The target is acylphosphatase from Gordonia sp.

Target sequence: MSATQQRLTAWVHGHVQGVGFRWWTRSRALELGLVGYAANQADGRVLVVAEGPRADLDQLVDWLRNGNTPGQVTLVVDDFSVARRDLQGFHER

Starting antibody Fv, with heavy (HC) and light (LC) variable domains each numbered sequentially: VH: QVQLQQPGAELVKPGASVKLSCKASGYTLKDLAVNWVKQRPGQGLEWIGNIYPVIAQTHYNEKFKNKATLTVDTSSSTAYMQLSSLTSDDSAVYYCANILSKRGYWGQGTLVTVSA VL: DIVMTQAAPSVPVTPGESVSISCRSSKSLQRRYAPANLYWFLQRPGQSPQLLIYRVSYRASGVPDRFSGSGSGTAFTLRISRVEAEDVGVYYCLQENGQLLTFGAGTKLELK

The predicted pose of the binder on its target:
């Protein structure tokens, strides 16, 4: 796929740590063929960074907002930027 | 290369239970949801349910909630579906699949025949 | 909850012709910033289903460009241009919502 690669940075708020949310996010991202990571933050949020075609990234954001996630998502703040192409696989951090 | 391996056939008696297996190779079972799909002879596809292996989170089609139980053994890379109280209506091919993956891996299906 | 309807159980076609297969949902699948979670599968005789189209209009790897998908809201279409003998089989639409999946009943493509 030579289509435009982009970078998603998404801050996920809610009851999202210690509930399997990072595992779930990784699984959905792998279905989409995305690379990146989901990382617990000290303030209780989860940071999701992903790279791939915009359509696949949009799908991931939609699942984070509207899917049956483990725990409970209250807000997703997302931003898109130029892909850095410095990621391999999709990991929990 | 990814494969989902299923036994070809199971012959079972009415009223019994059967546990169907779906073994992943070439890709990590624990990473993706496993979906189960029923197809009676000459009929369409019916989604039964899915399981997310690590968190063991399951979702079921309401029609199958009291018929099917989905489990997974991540150490053996095998997903299972148990079908209970079998009747002739349960005679069908049952597929396991990573339905939503862009690569779309499907098993070859197990033919379950319920016969006295 | 969401019912997927494929009104035509079969569609006869002559090789080389184009055909459209319809799929309708009982509720809108419209999303604000992403395509609907609407997929198309082909099951050829004696085979497992295979993915053709994901998220309304994106072709899966290896799917010829004579297959295209379109639609929004409650109405979706799979178009097959220049039908070939290998296209014979049953076409299913599928929706996903909240990790619950629903297939349409299928539309059989038959050569005349």
């Amino acid at each position: 796929m030579s289509a435009t690669q982009q970078r998603l940075t998404a801050w996920v708020h809610g009851h999202v740590q210690g509930v399997g949310f990072r595992w779930w996010t990784r699984s959905r991202a792998l279905e989409l063929g995305l690379v990146g990571y989901a990382a617990n933050q000290a303030d209780g949020r989860v940071l999701v960074v992903a790279e791939g075609p915009r359509a696949d990234l949009d799908q991931l954001v939609d699942w984070l907002r509207n899917g049956n996630t483990p725990g409970q998502v209250t807000l997703v703040v997302d931003d898109f930027s130029v892909a850095r192409r410095d990621l391999q696989g999709f990991h929990e951090r | 290369q990814v494969q989902l391996q299923q036994p070809g056939a199971e012959l079972v008696k009415p009223g019994a239970s059967v546990k169907l297996s779906c073994k992943a190779s070439g890709y990590t079972l624990k990473d993706l949801a496993v979906n189960w799909v029923k197809q009676r002879p000459g009929q369409g596809l019916e989604w039964i349910g899915n399981i997310y292996p690590v968190i063991a989170q399951t979702h079921y089609n309401e029609k199958f909630k009291n018929k099917a139980t989905l489990t997974v053994d991540t150490s053996s890379s095998t997903a299972y579906m148990q079908l209970s109280s079998l009747t002739s209506d349960d005679s069908a091919v049952y597929y396991c699949a990573n339905i939503l993956s862009k690569r779309g891996y499907w098993g070859q299906g197990t033919l379950v025949t319920v016969s006295a | 909850d969401i019912v997927m309807t494929q009104a035509a159980p079969s569609v006869p076609v002559t090789p080389g012709e184009s055909v459209s297969i319809s799929c309708r949902s009982s509720k809108s699948l419209q999303r604000r910033y992403a395509p609907a979670n609407l997929y198309w599968f082909l099951q050829r005789p004696g085979q497992s289903p295979q993915l053709l189209i994901y998220r309304v209009s994106y072709r899966a790897s290896g799917v010829p460009d004579r297959f295209s998908g379109s639609g929004s809201g409650t109405a979706f279409t799979l178009r097959i241009s220049r039908v070939e003998a290998e296209d014979v089989g049953v076409y299913y639409c599928l929706q996903e919502n909240g990790q619950l999946l629903t297939f349409g009943a299928g539309t059989k493509l038959e050569l005349k």

All structures and outcomes here are computed predictions, and none has been tested experimentally.

## Mutant 1

What happens with leucine in place of HC Tyr27, aspartate in place of LC Asn37 and histidine in place of LC Gly98?

Result: The mutant is predicted to be strongly deleterious. It cannot be placed reliably on the target. HC Tyr27 had no lasting contact, LC Asn37 only grazed target Gln59 and Trp63, and LC Gly98 grazed target Asn68, so the old contacts do not explain the loss.

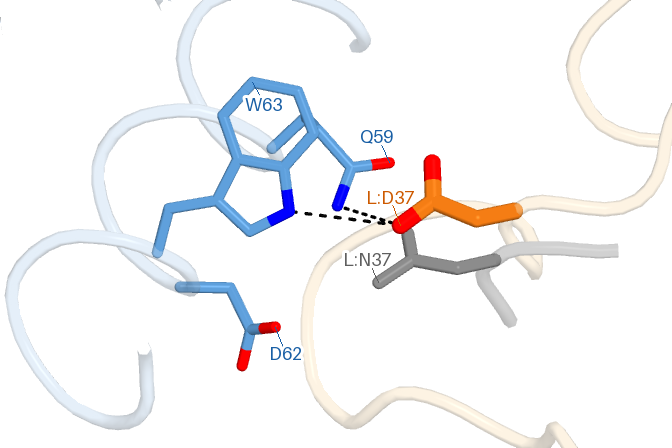
Aspartate in place of LC Asn37 near target Gln59, Asp62 and Trp63, with the old side chain gray, the new orange and target residues blue. Each close-up shows one of several predicted models, with close polar atoms joined by dashes; only those that persist from model to model count as bonds in the text.

## Mutant 2

How does the design fare with tyrosine in place of HC Asp31 and phenylalanine in place of LC Gln99?

Result: The modelled interaction gets much weaker. HC Asp31, in CDR-H1, formed a salt bridge with target Arg26 and a backbone hydrogen bond to Ser27, while LC Gln99 made only glancing contacts. No dependable arrangement emerges now. Losing the charge pair is a plausible cause, though either change could be responsible.

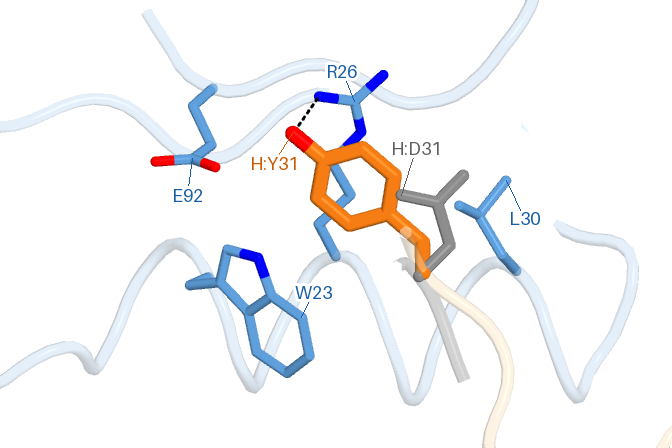
Tyrosine in place of HC Asp31, with target Trp23, Arg26, Leu30 and Glu92.

## Mutant 3

What about lysine in place of HC Leu32 and histidine in place of LC Gln99?

Result: The pair is computed to be highly unfavorable. HC Leu32 rested against target Leu30 and Glu31, and the mutant's position is uncertain. A charge may suit that partly nonpolar spot poorly, but the loss of LC Gln99, shared with the previous mutant, may also matter.

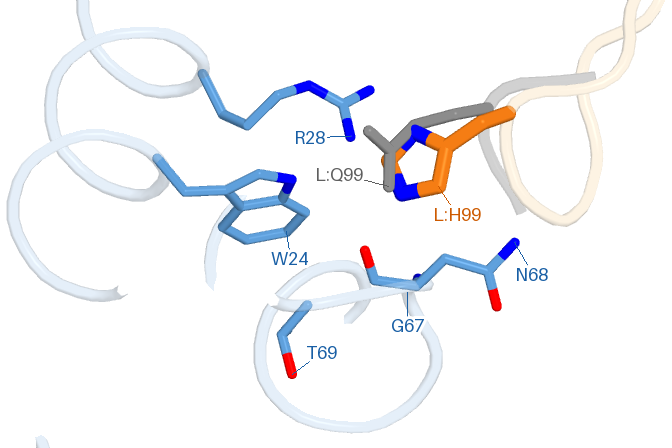
Histidine in place of LC Gln99, overlaid on the baseline's pose near target Trp24, Arg28 and Asn68.

## Mutant 4

Does anything shift with phenylalanine in place of HC Gln57 and alanine in place of HC Ser101?

Result: The modelled interaction gets stronger, making this the baseline. In CDR-H2, glutamine only brushed target Trp24 and Asn68, whereas phenylalanine lies against both, plus Thr69 and Pro70. Flat rings generally pair well with tryptophan and proline. HC Ala101 also settles against target Glu31, so both changes may contribute.

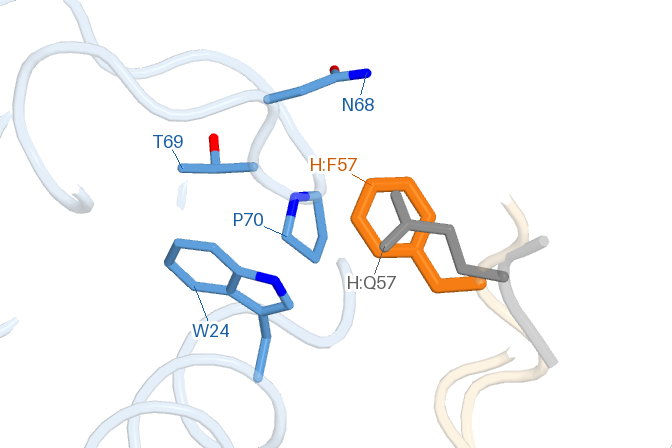
Phenylalanine in place of HC Gln57, with target Trp24, Asn68, Thr69 and Pro70.

## Mutant 5

What follows from methionine in place of HC Phe57 and glutamine in place of LC Glu96?

Result: These changes are expected to hurt. Methionine keeps only target Pro70 from the patch the ring covered. In CDR-L3, glutamine gives up the salt bridge to target Arg28 and leans on Trp63 instead. Either loss could account for the decline.

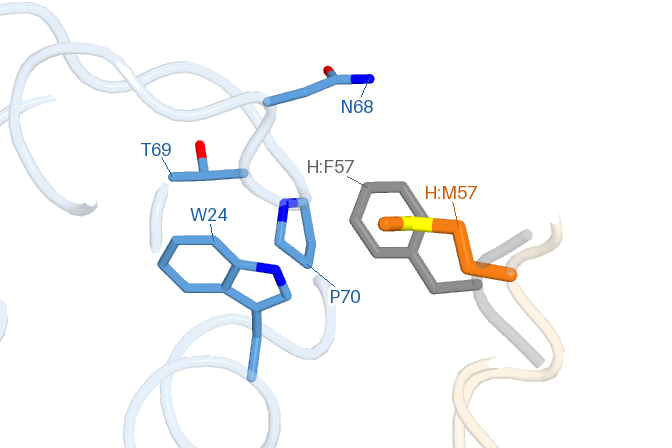
Methionine in place of HC Phe57, with target Trp24, Asn68, Thr69 and Pro70.

## Mutant 6

What does proline in place of LC Tyr58 do?

Result: It is predicted to be neutral, and the baseline stays. This CDR-L2 tyrosine touched target Ala55, while proline makes no consistent contact, suggesting that the contact contributes little.

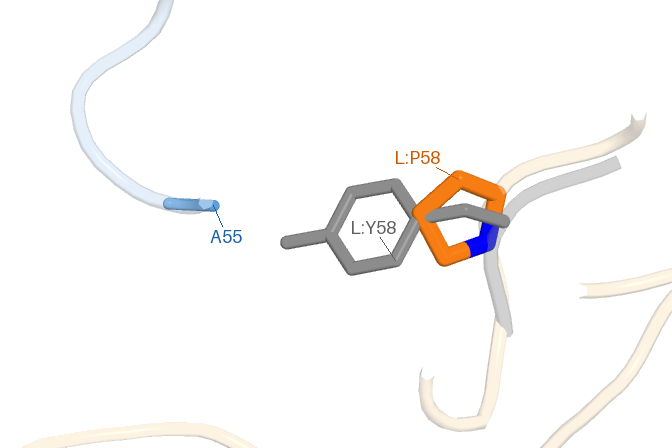
Proline in place of LC Tyr58, with target Ala55.

## Mutant 7

How about tyrosine in place of HC Phe57 and histidine in place of HC Ala101?

Result: The modelled interaction gets weaker. Histidine still meets target Glu31, but tyrosine retains only Pro70, losing Trp24, Asn68 and Thr69. Its hydroxyl may displace the ring, although histidine's bulk could also be at fault.

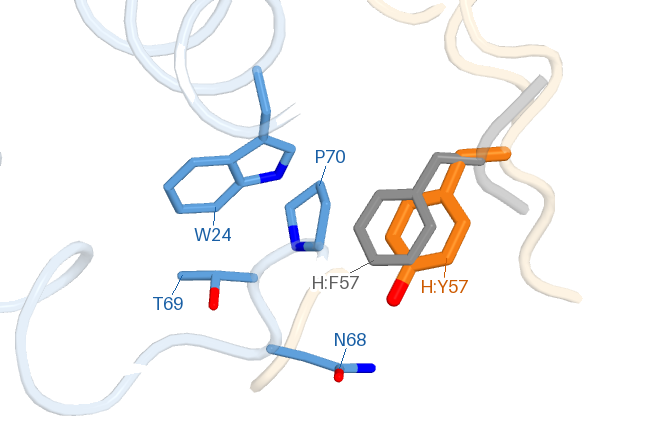
Tyrosine in place of HC Phe57, with target Trp24, Asn68, Thr69 and Pro70.

## Mutant 8

What is the effect of phenylalanine in place of HC Tyr52?

Result: This single change is predicted to be beneficial and enters the baseline. The CDR-H2 ring still sits against target Trp23, Trp24, Ser27 and Arg28, without its hydrogen bond to Arg28. LC Gln99 bonds to that arginine instead, leaving target Trp24 and Asn68, and HC Ile55 gains contact with Trp24. Perhaps the hydroxyl's bond did not repay the cost of shedding its water.

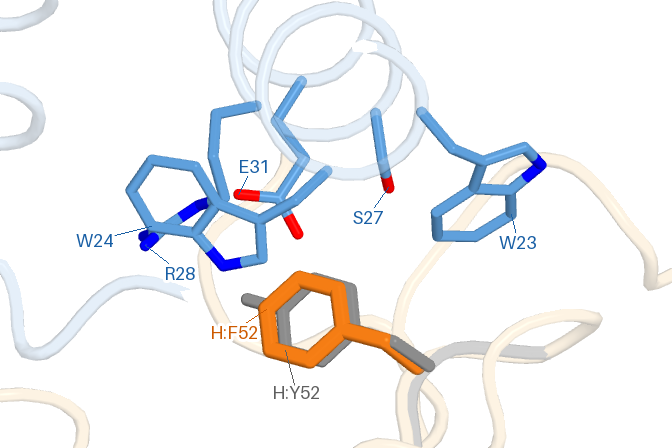
Phenylalanine in place of HC Tyr52, with target Trp23, Trp24, Ser27 and Arg28.

## Mutant 9

What comes of glutamine in place of HC Phe52 and tryptophan in place of HC Phe57?

Result: The computed interaction is about the same, so neither is kept. Tryptophan covers the same target patch as phenylalanine. Glutamine keeps target Trp23 and trades the other packing for a hydrogen bond to Arg28. Both may be tolerated, or their effects may cancel.

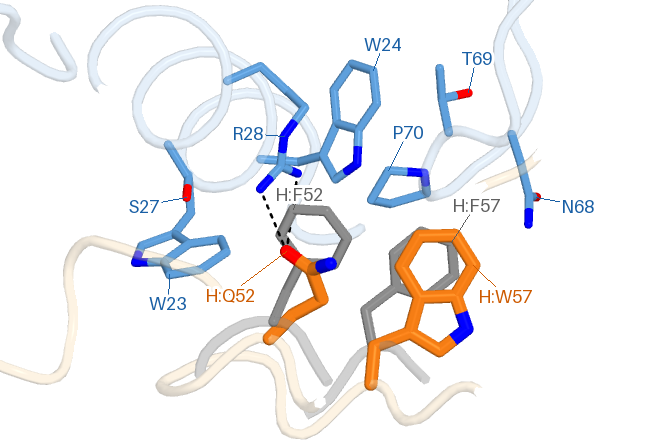
Glutamine in place of HC Phe52 and tryptophan in place of HC Phe57, with target Trp23, Trp24, Arg28 and Pro70.

## Mutant 10

Do isoleucine in place of HC Leu29 and serine in place of LC Asn37 make a difference?

Result: Together they are computed to be favorable, and both carry forward. HC position 29 stays clear of the target, and serine skims target Gln59 and Trp63 as asparagine did. Elsewhere, LC Arg55 moves against target Asp56, while HC Phe52 and Pro53 lose Trp23. These contacts offer no clear explanation.

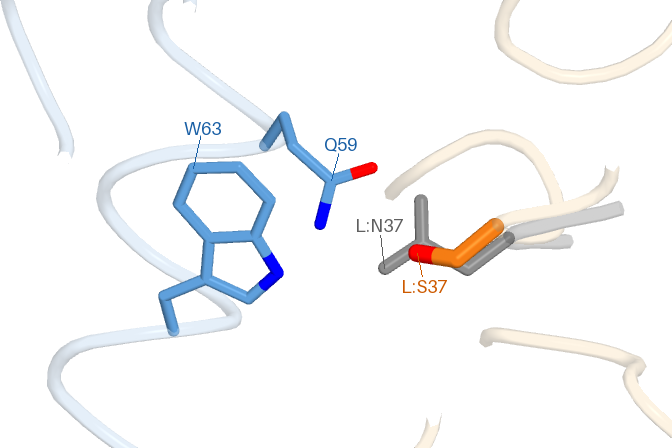
Serine in place of LC Asn37, with target Gln59 and Trp63.

## Mutant 11

What happens with leucine in place of HC Ala33 and arginine in place of LC Tyr54?

Result: The combination is predicted to be deleterious. Both sites had only faint contacts. Now leucine reaches target Arg28, and the framework arginine forms a salt bridge with target Asp56. However, HC Lys30, Asp31 and Leu32 each lose a contact with the target helix, so the additions may come at the price of unseating CDR-H1.

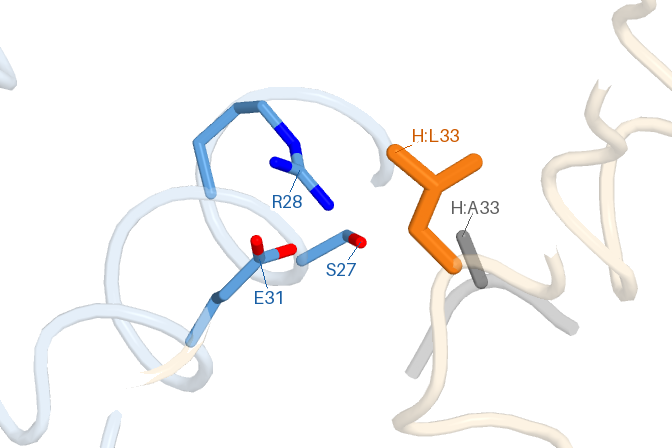
Leucine in place of HC Ala33, with target Ser27, Arg28 and Glu31.

## Mutant 12

How does the design respond to leucine in place of HC Phe57, tyrosine in place of HC Ala101 and tryptophan in place of LC Tyr58?

Result: This set is expected to hurt badly. Leucine holds only target Pro70, and tryptophan simply keeps Ala55. Tyrosine leaves target Glu31 for Leu32, Asp56 and Gln59, while neighboring HC Lys102 loses its backbone bond to Glu31. A displaced CDR-H3 and thinner CDR-H2 packing are both plausible causes.

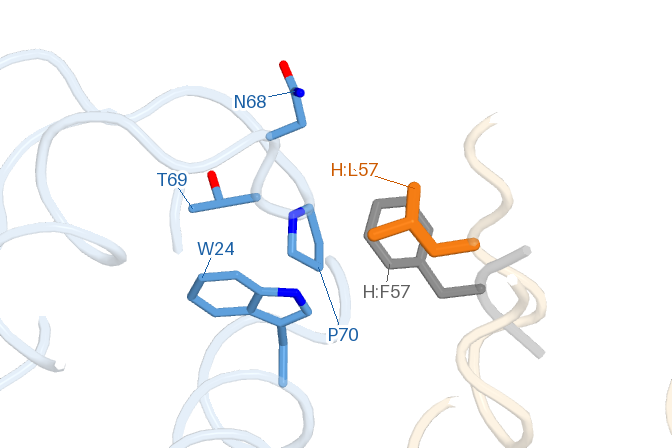
Leucine in place of HC Phe57, with target Trp24, Asn68, Thr69 and Pro70.

## Mutant 13

What about aspartate in place of HC Thr28, isoleucine in place of HC Leu100 and serine in place of LC Pro35?

Result: The trio is expected to help and becomes the baseline. Isoleucine, in CDR-H3, fits against target Glu31, which leucine hardly reached. HC position 28 still makes no lasting contact, and LC position 35 stays marginal. LC Gln99 regains a hydrogen bond to target Trp24. Closer packing may contribute, but no one change can be credited.

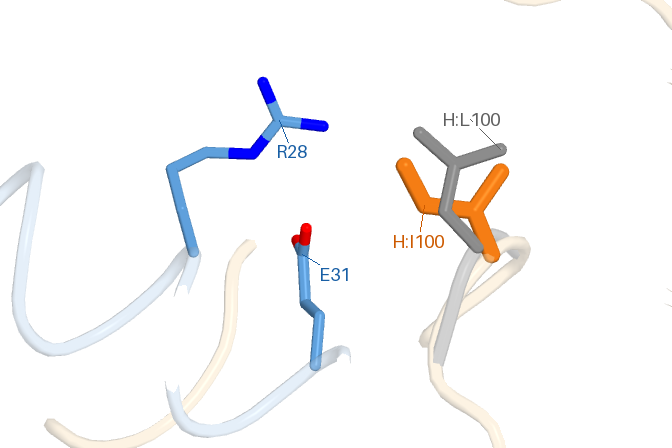
Isoleucine in place of HC Leu100, with target Arg28 and Glu31.

## Mutant 14

What follows from asparagine in place of HC Leu32, lysine in place of LC Ser37 and leucine in place of LC Tyr58?

Result: The modelled interaction gets far weaker. No trustworthy complex is found. Of the replaced residues, only HC Leu32 sat firmly on the target, at Leu30 and Glu31. Both polar replacements there accompany large losses, suggesting a nonpolar preference, though charge at LC position 37 has also appeared in two such mutants.

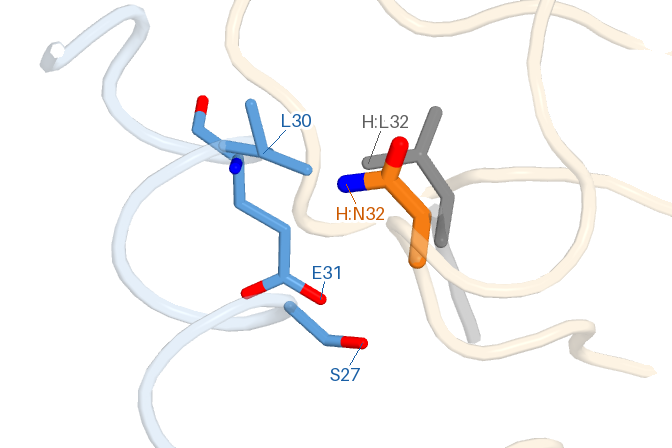
Asparagine in place of HC Leu32, overlaid on the baseline's pose near target Ser27, Leu30 and Glu31.

## Mutant 15

What do arginine in place of HC Ile55, methionine in place of HC Phe57 and glutamine in place of HC Lys102 do?

Result: They are computed to be very unfavorable. The binder's placement becomes uncertain. Isoleucine lay against target Gly20, Trp23 and Trp24, and phenylalanine against Trp24, Thr69 and Pro70. Lysine bonded to the backbone of target Glu31 and Leu32 and paired with Asp56. Altering nonpolar packing and a salt bridge at once probably removes too much.

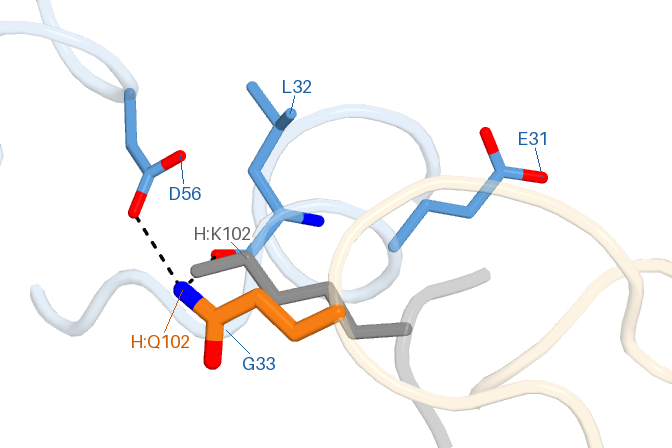
Glutamine in place of HC Lys102, with target Glu31, Leu32 and Asp56.

## Mutant 16

What is the effect of alanine in place of LC Tyr58?

Result: It is predicted to be neutral and is not kept. Tyrosine by now only brushed target Ala55, and alanine lets it go. As with proline, the ring appears dispensable.

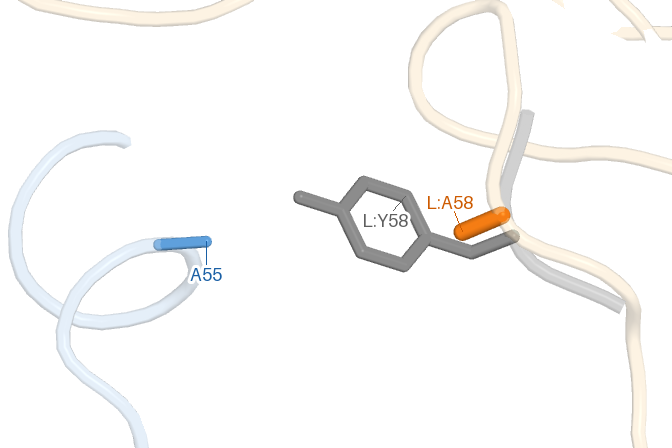
Alanine in place of LC Tyr58, with target Ala55.

## What the predictions favor

The best design is mutant 13, whose modelled interaction is far stronger than the starting design's. It carries HC Asp28, Ile29, Phe52, Phe57, Ile100 and Ala101, with LC Ser35 and Ser37.

Its sequence: VH: QVQLQQPGAELVKPGASVKLSCKASGYDIKDLAVNWVKQRPGQGLEWIGNIFPVIAFTHYNEKFKNKATLTVDTSSSTAYMQLSSLTSDDSAVYYCANIIAKRGYWGQGTLVTVSA VL: DIVMTQAAPSVPVTPGESVSISCRSSKSLQRRYASASLYWFLQRPGQSPQLLIYRVSYRASGVPDRFSGSGSGTAFTLRISRVEAEDVGVYYCLQENGQLLTFGAGTKLELK

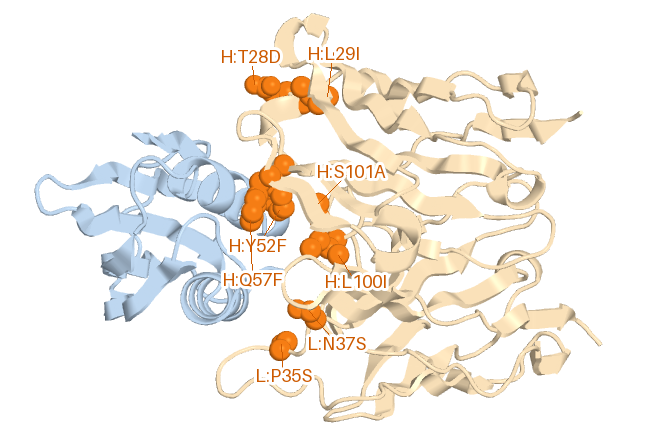
The whole final complex, target pale blue and binder pale orange, with side chains that differ from the start as orange spheres.

The predictions favor nonpolar CDR-H2 side chains around target Trp23 and Trp24: HC Phe52, Val54, Ile55 and Phe57. Only the preference for phenylalanine over tyrosine at HC position 52 is an isolated gain. At HC position 57, phenylalanine or tryptophan spans target Trp24 to Pro70, whereas methionine, leucine and tyrosine reach only Pro70. Along target Leu30 and Glu31, the favored residues are HC Leu32, Ile100 and a small Ala101.

Complementary charges surround this packing: HC Asp31 for target Arg26, LC Glu96 for Arg28, HC Lys102 and LC Arg55 for Asp56, and LC Arg31 for Asp62. LC Gln99 supplies hydrogen bonds to target Trp24 and Asn68, while LC position 58 tolerates smaller residues.

Although the evidence comes from combined changes, the predictions argue against removing those salt bridges, replacing LC Gln99 with a ring, putting polar residues at HC position 32 or charges at LC position 37, and adding bulk at HC positions 33 and 101.